# Edits to a nanobody against S-adenosylmethionine tRNA ribosyltransferase

The target was S-adenosylmethionine tRNA ribosyltransferase from Micrococcales.

Target sequence, possibly a single domain: MSDDTQQTPAAPHSKVDDASIAATIIDLLSQRADTSSICPSDAARAVGGDHWRDLMDDTRRVARRLVAEGRVQITQGGEVVDPTEARGPIRIRWARED

Starting nanobody, numbered sequentially along the chain: QVQLVESGGGLVQPGGSLRLSCVASGFTSEDYSKADHGWFRQAPGKEREGLSLIFSGPDIETSYSDSVKGRFTISRDNAKNTVYLQMNSLKPEDTAVYYCVALFKRRGRQLLYWGQGTQVTVSS

Predicted complex (target, then binder):
Amino acid sequence: MSDDTQQTPAAPHSKVDDASIAATIIDLLSQRADTSSICPSDAARAVGGDHWRDLMDDTRRVARRLVAEGRVQITQGGEVVDPTEARGPIRIRWARED
Amino acid sequence: QVQLVESGGGLVQPGGSLRLSCVASGFTSEDYSKADHGWFRQAPGKEREGLSLIFSGPDIETSYSDSVKGRFTISRDNAKNTVYLQMNSLKPEDTAVYYCVALFKRRGRQLLYWGQGTQVTVSS
């Protein structure tokens, strides 16, 4: 017997997994010009709605994983940075070789 | 010209199963095998939701959102340029349009392709 106590999906701030965050980053970048960028809060808001602040650390961590896999780059002031050394606001964009 | 076509959607009763397929055309076999793939869904009035990803890299495997983990399984058949989503134990809240995606790098550019979507309706 499965209970039906949840009339809606679990509250966004309770738990959001890495796959959902990664997919959301990919989705948001796909909606923009391929030279555009997003900030981590764009993805966190899309996944977590009003509870987006609780997802910021997870979102940054997932973005770093996508960098390690070669899918995206993290920038500050328009320059690609090492995500493990970045401090302050970052942007996320598609990885490119130029 | 790259196209992704989903199939396998339809009407199913709660507790039932469906297997979605996403066939890619316009890729070389090598480009397809290097691509990442995924499934998203969008229910009426809701934001598009990522469900599962399957990465091509050696250390990235599969990922699932908590809403589908344990019930849905992503897989790929590179020989057929096809990615699958096996959906078991379906619930009414799984009702949505399901989209597949392919992401790959060609000549230094990331290219993302979306399918047109297939409707899944879980209802008694």
């Amino acid at each position: 017997m499965s209970d039906d106590t949840q009339q809606t999906p679990a509250a966004p701030h309770s738990k959001v997994d890495d796959a959902s965050i990664a997919a959301t980053i990919i989705d948001l970048l796909s909606q923009r010009a391929d030279t555009s960028s997003i900030c981590p809060s764009d993805a966190a808001r899309a996944v977590g709605g009003d509870h987006w602040r609780d997802l910021m650390d997870d979102t940054r961590r997932v973005a770093r994983r996508l960098v390690a896999e070669g899918r995206v780059q993290i920038t500050q002031g328009g320059e690609v940075v090492d995500p493990t050394e970045a401090r302050g606001p970052i942007r996320i964009r598609w990885a490119r070789e130029d | 010209q790259v196209q992704l076509v989903e199939s396998g959607g339809g009407l199913v009763q709660p507790g039932g199963s469906l297997r979605l397929s996403c066939v890619a055309s316009g890729f070389t076999s090598e480009d397809y095998s290097k691509a990442d793939h995924g499934w998203f869904r969008q229910a009426p009035g809701k934001e598009r939701e990522g469900l599962s990803l399957i990465f091509s890299g050696p250390d990235i495997e599969t990922s699932y959102s908590d809403s589908v983990k344990g019930r849905f399984t992503i897989s790929r058949d590179n020989a057929k340029n096809t990615v699958y989503l096996q959906m078991n134990s379906l619930k009414p809240e799984d009702t949505a349009v399901y989209y597949c995606v392919a992401l790959f790098k060609r000549r230094g550019r990331q290219l993302l392709y979306w399918g047109q979507g297939t409707q899944v309706t879980v209802s008694s």

All structures and binding effects described here were predicted by computation rather than measured.

## I60G

I60G in CDR2 was predicted to be detrimental to binding relative to the template, meaning the best design so far, here the starting nanobody. Neither design could be placed reliably on the target, so no contact explained the loss.

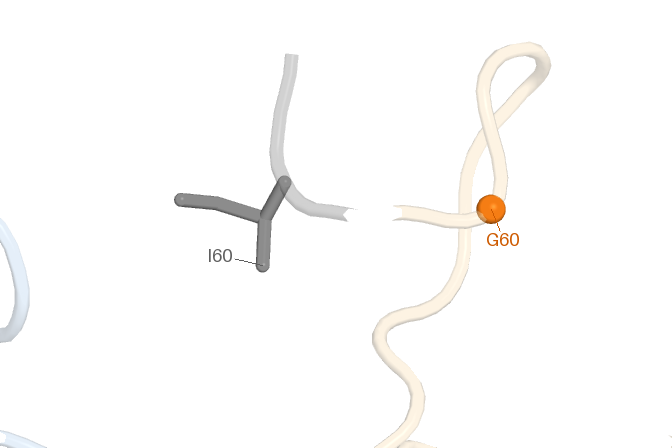
The I60G site, with the old binder overlaid on the new pose, the old residue gray and the new orange; no target residue (otherwise blue) lay close enough to draw. Here and below, any dashes link polar atoms that lie close in one sampled model; the text counts only contacts that most of the models share.

## L112Q

L112Q in CDR3 was evaluated next, and the mutant was modelled as a looser binder than the template. A polar amide replaced a hydrophobic side chain, but both poses were too uncertain to interpret.

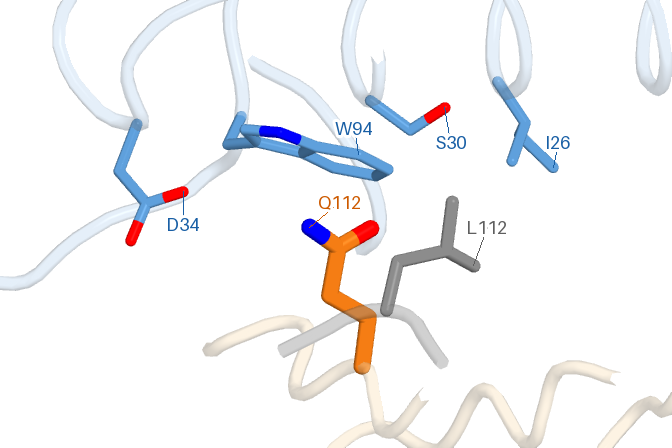
L112Q with target residues I26, S30, D34 and W94.

## G57P

G57P in CDR2 produced predicted binding about equivalent to the template's and was not retained. Proline restricts a backbone that glycine leaves flexible, but neither design yielded dependable contacts.

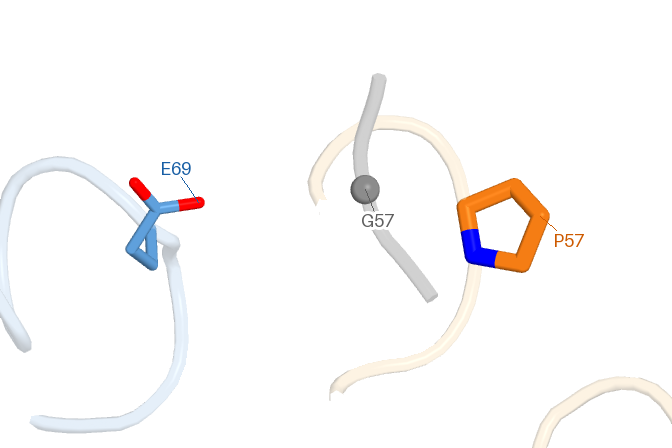
G57P with target E69.

## G108Y and R109S

Together, G108Y and R109S were expected to impair binding relative to the template. CDR3 gained an aromatic ring and lost a positive charge. The binding mode remained unresolved, and neither edit could be singled out.

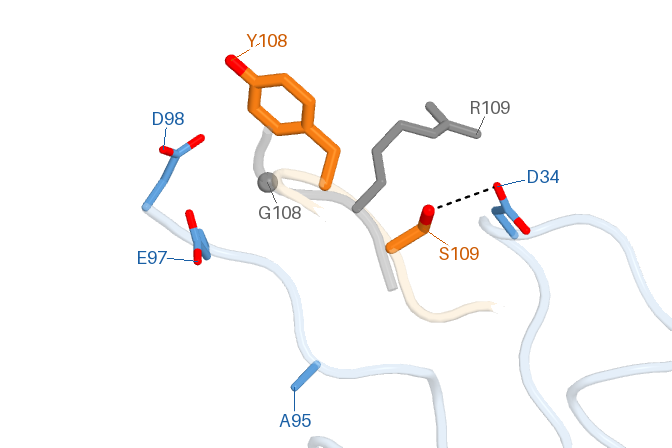
G108Y and R109S with target D34, A95, E97 and D98.

## Q110W

When Q110W was evaluated, the mutant was predicted to bind more tightly, and it became the template. A credible pose now emerged, in which W110 in CDR3 hydrogen-bonded to the backbone of target G70 and lay against G70, R71 and W94. The indole probably suited this patch by combining a hydrogen-bond donor with a broad packing surface.

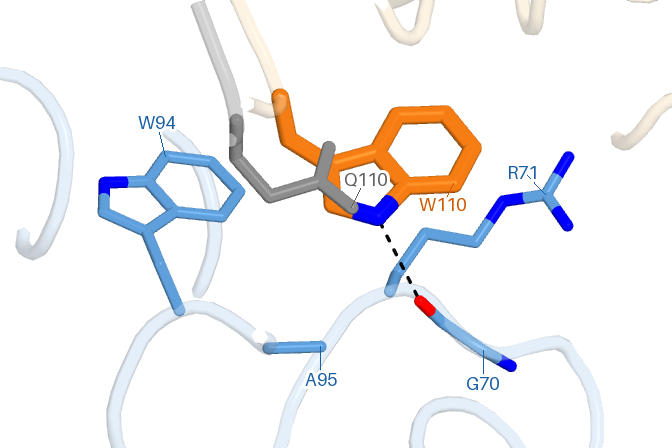
Q110W with target G70, R71, W94 and A95.

## S56V

S56V in CDR2 produced much tighter predicted binding than the template and was carried forward. Serine had hydrogen-bonded to target R71, and valine did so through its backbone. The branched side chain may have steadied the loop, although the contacts alone did not explain so large a gain.

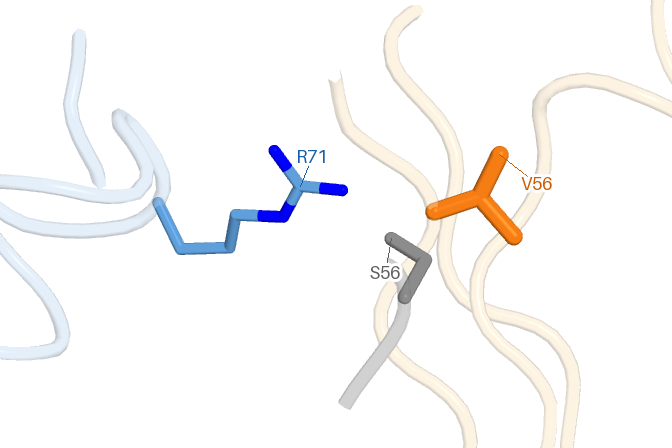
S56V with target R71.

## E61T and L111I

E61T with L111I was predicted to benefit binding, and both edits entered the template. E61 in CDR2 had sat near the similarly negative target E69, which the neutral threonine only grazed. Position 111 in CDR3 made no persistent target contact with either side chain. Relief of repulsion was a plausible explanation, but the edits were not tested separately.

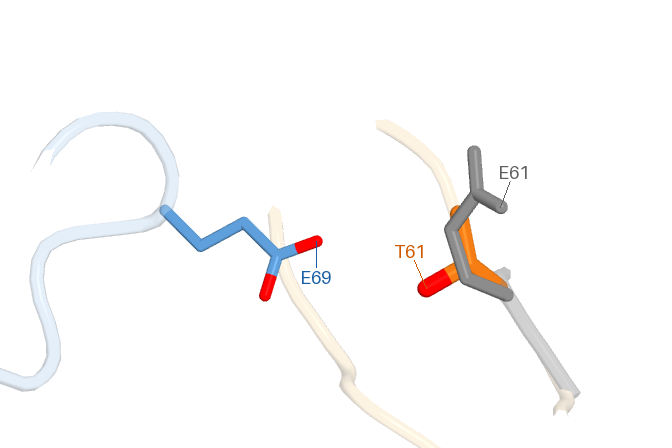
E61T with target E69.

## D36Y and L103M

D36Y and L103M were evaluated together, giving a far looser predicted binder than the template. D36 in CDR1 had formed a salt bridge with target R71, and L103 in CDR3 had rested against target W94. The mutant had no reliable pose. Tyrosine could not supply the negative charge, though either edit might have caused the decline.

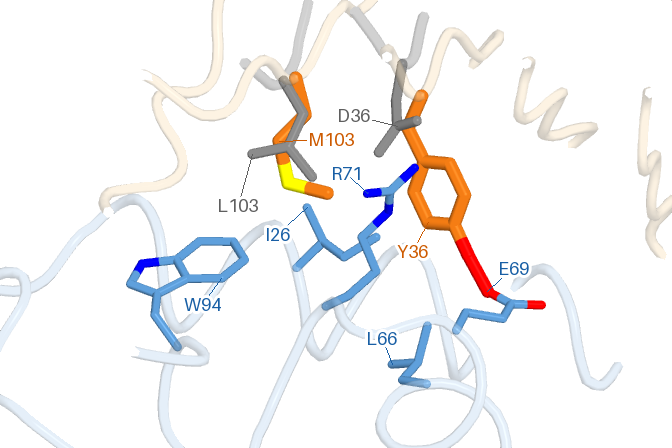
D36Y and L103M with target I26, L66, E69, R71 and W94.

## F55H

Compared with the template, F55H in CDR2 produced much looser modelled binding. Phenylalanine had packed against I26 and L66 on the target's helices, whereas histidine met the charged E69 and R71 instead. The smaller, more polar ring apparently could not maintain the hydrophobic packing.

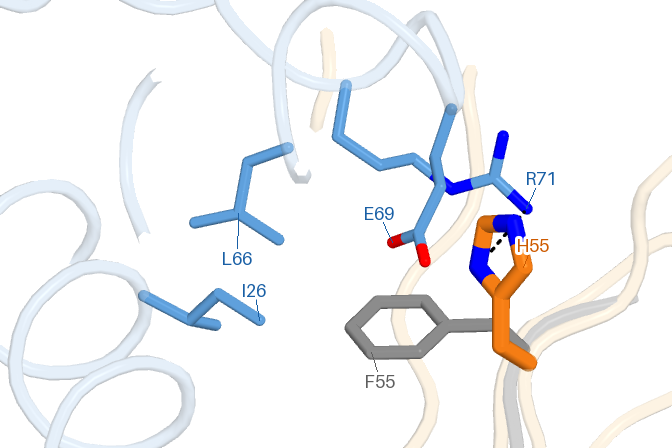
F55H with target I26, L66, E69 and R71.

## T28S

T28S in CDR1 was expected to be roughly neutral for binding, and the template stayed unchanged. Neither residue engaged the target consistently, which probably made the lost methyl group unimportant.

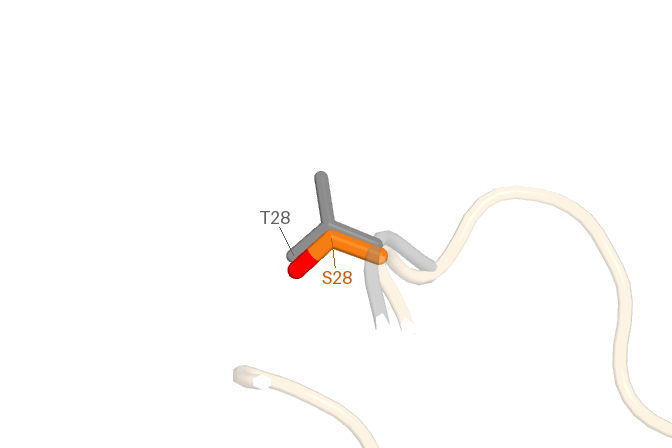
T28S, with no target residue near enough to draw.

## D36Y and W110E

The mutant combining D36Y and W110E was computed to be a far looser binder than the template. It lacked both the carboxylate that paired with target R71 and the indole that contacted G70, R71, W94 and A95, and its placement became uncertain. Both mutants containing D36Y thus fared badly, which suggested a need for the aspartate without isolating it.

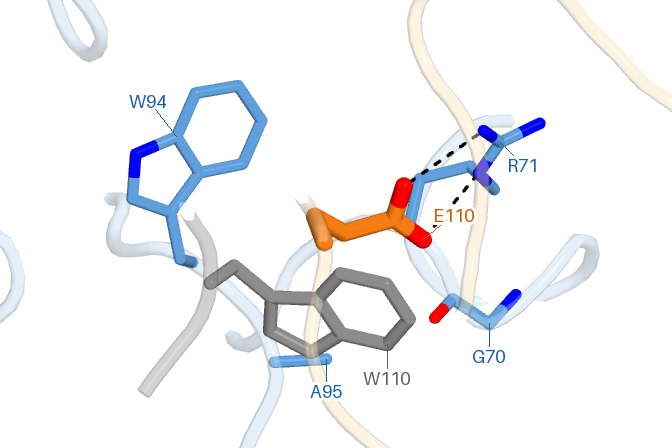
W110E with target G70, R71, W94 and A95.

## G57N

G57N produced essentially equivalent predicted binding and was not adopted. Glycine had only brushed target R71. Asparagine made a backbone hydrogen bond to it, but the binder's neighbouring V56 lost its own, so the two changes may have cancelled.

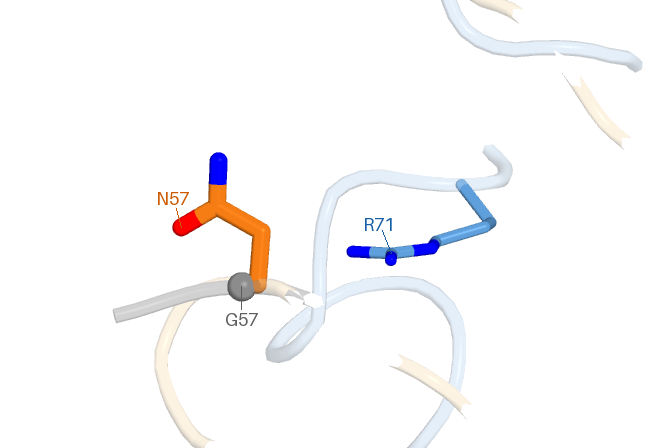
G57N with target R71.

## F104Y and K105R

F104Y with K105R in CDR3 was predicted to be about neutral, leaving the template in place. Neither ring at 104 had lasting contact with the target. K105 had formed a salt bridge with target E97, which arginine scarcely reached, suggesting that this bridge was dispensable.

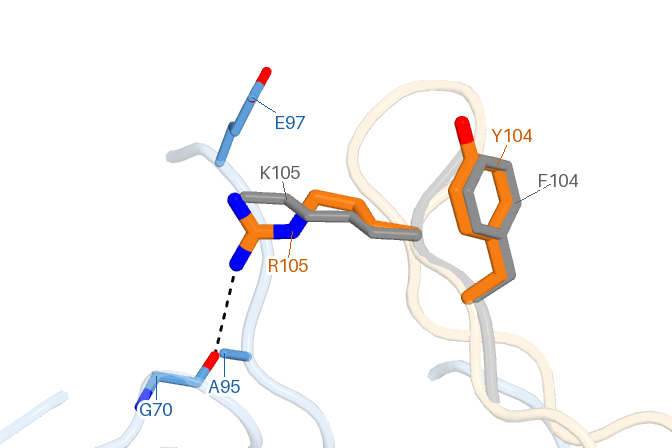
F104Y and K105R with target G70, A95 and E97.

## V56A and R109K

Evaluation of V56A with R109K gave a looser predicted binder than the template. A56 preserved the backbone hydrogen bond to target R71, while K109 kept the salt bridge with target D34 and also packed against it.

Elsewhere, contact with target I26 passed from the binder's F55 to L103. The binder's W110 stopped packing against target A95, and its hydrogen bond moved from the backbone of G70 to that of A95. This rearrangement may have been costly, but could not be assigned to either edit.

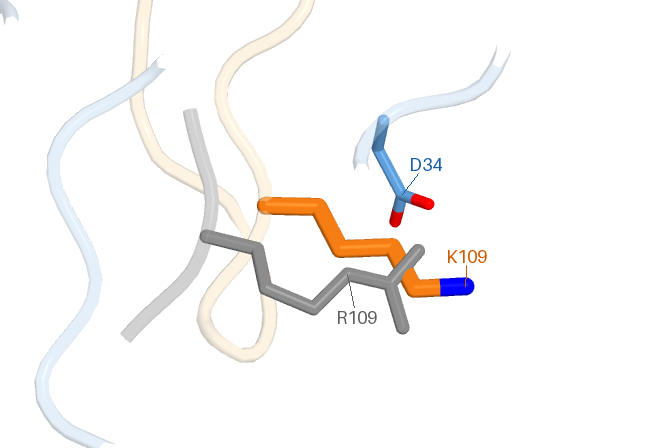
R109K with target D34.

## L103Y

L103Y produced far looser computed binding than the template. Leucine had packed against target W94, and tyrosine reached I26 and R71 as well, so lost contact did not explain the result. The larger ring may have crowded a region already served by the binder's F55 and D36.

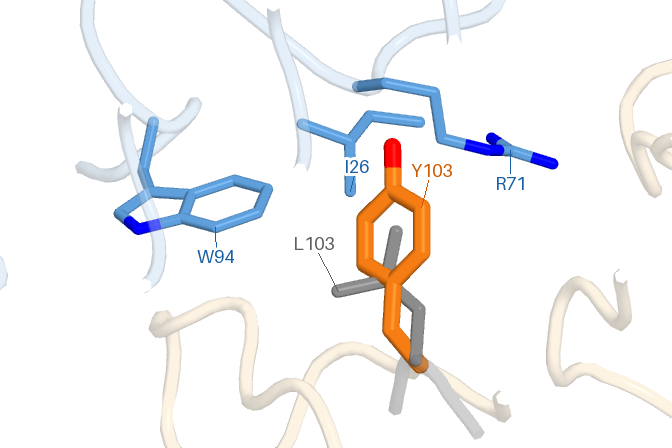
L103Y with target I26, R71 and W94.

## D36G and L112Q

D36G with L112Q was expected to be strongly detrimental to binding relative to the template. The edits removed the charge partner of target R71 and the leucine that lay against target I26 and S30, and no trustworthy pose remained. L112Q alone had already been unfavourable in the starting nanobody, so D36G could not take all the blame.

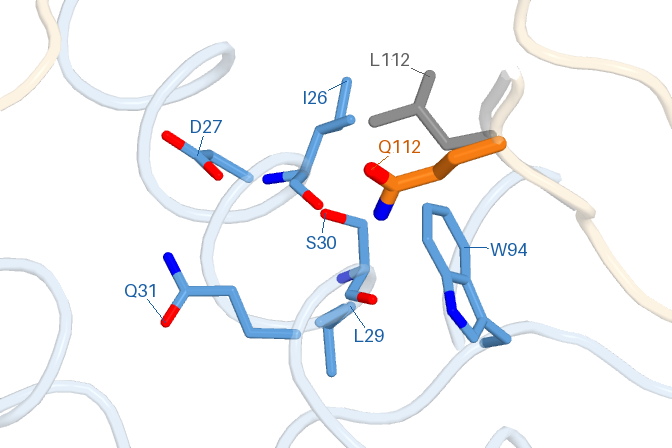
L112Q, with the mutant overlaid on the template's pose, among target residues including I26, D27, S30 and W94.

## L53T

When L53T in CDR2 was evaluated, the mutant was modelled as a much looser binder than the template. Leucine had covered A23 on a target helix, whereas threonine made no stable contact, probably because it was too short and polar.

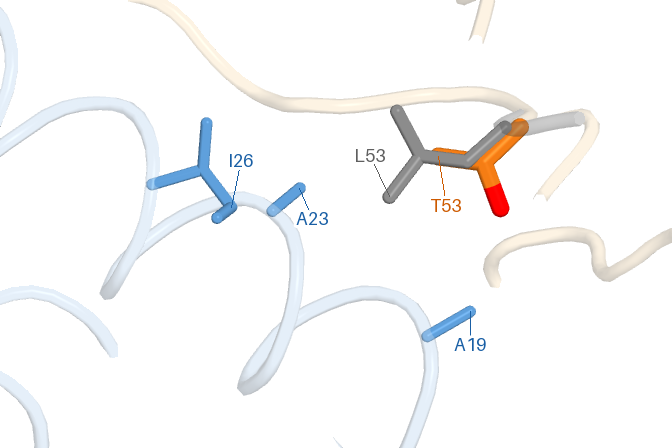
L53T with target A19, A23 and I26.

## L53Y

L53Y produced much looser predicted binding than the template. Tyrosine met target I26 instead of A23, and the pose shifted, bringing the binder's F55 against target A22 and its S63 against target A19. Since both a smaller and a larger residue fared badly, the site appeared to favour leucine's size and nonpolar character.

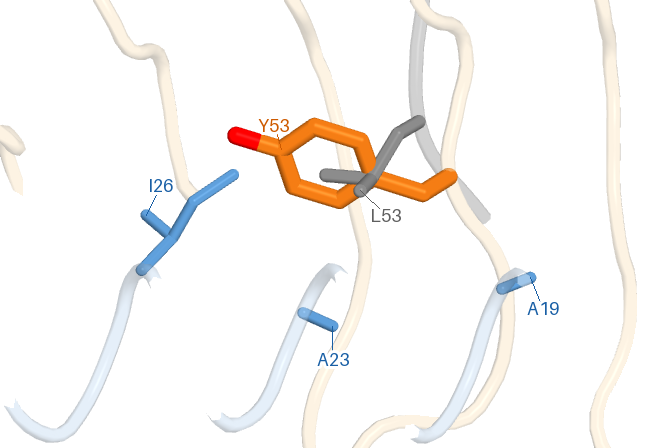
L53Y with target A19, A23 and I26.

## Q110W, S56V, E61T and L111I combined

The best design carried these four edits and ranked far above the starting nanobody in predicted binding, with a confidently modelled interface.

Final sequence: QVQLVESGGGLVQPGGSLRLSCVASGFTSEDYSKADHGWFRQAPGKEREGLSLIFVGPDITTSYSDSVKGRFTISRDNAKNTVYLQMNSLKPEDTAVYYCVALFKRRGRWILYWGQGTQVTVSS

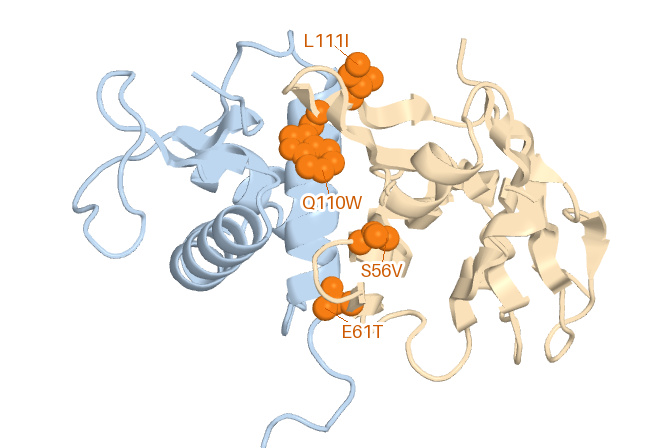
The final complex, with the target pale blue, the binder pale orange and the side chains that differ from the start as orange spheres.

## What the predictions favoured

The predictions favoured well-fitted hydrophobic side chains along the target's helices: binder L53 against A23, F55 against I26 and L66, and L112 against I26 and S30. Around target R71 and W94, they favoured tryptophan at binder position 110, valine at 56 and leucine at 103. Paired edits also supported, less directly, an aspartate at 36 to bridge to R71 and an uncharged residue at 61 beside target E69.

The binder's K105 and R109 formed salt bridges with target E97 and D34, respectively, although the former seemed expendable. In the framework, F40 and W114 packed against target D27, R48 formed a salt bridge with it, and D66 contacted target D17 despite their like charges. None of these framework positions was tested.

Binder positions 28, 57, 104 and 105 tolerated the substitutions tried. The changes to avoid, on these predictions, were polar replacements at 53, 55 and 112, bulky tyrosines at 53 and 103 even where they added contacts, and probably any loss of the negative charge at 36.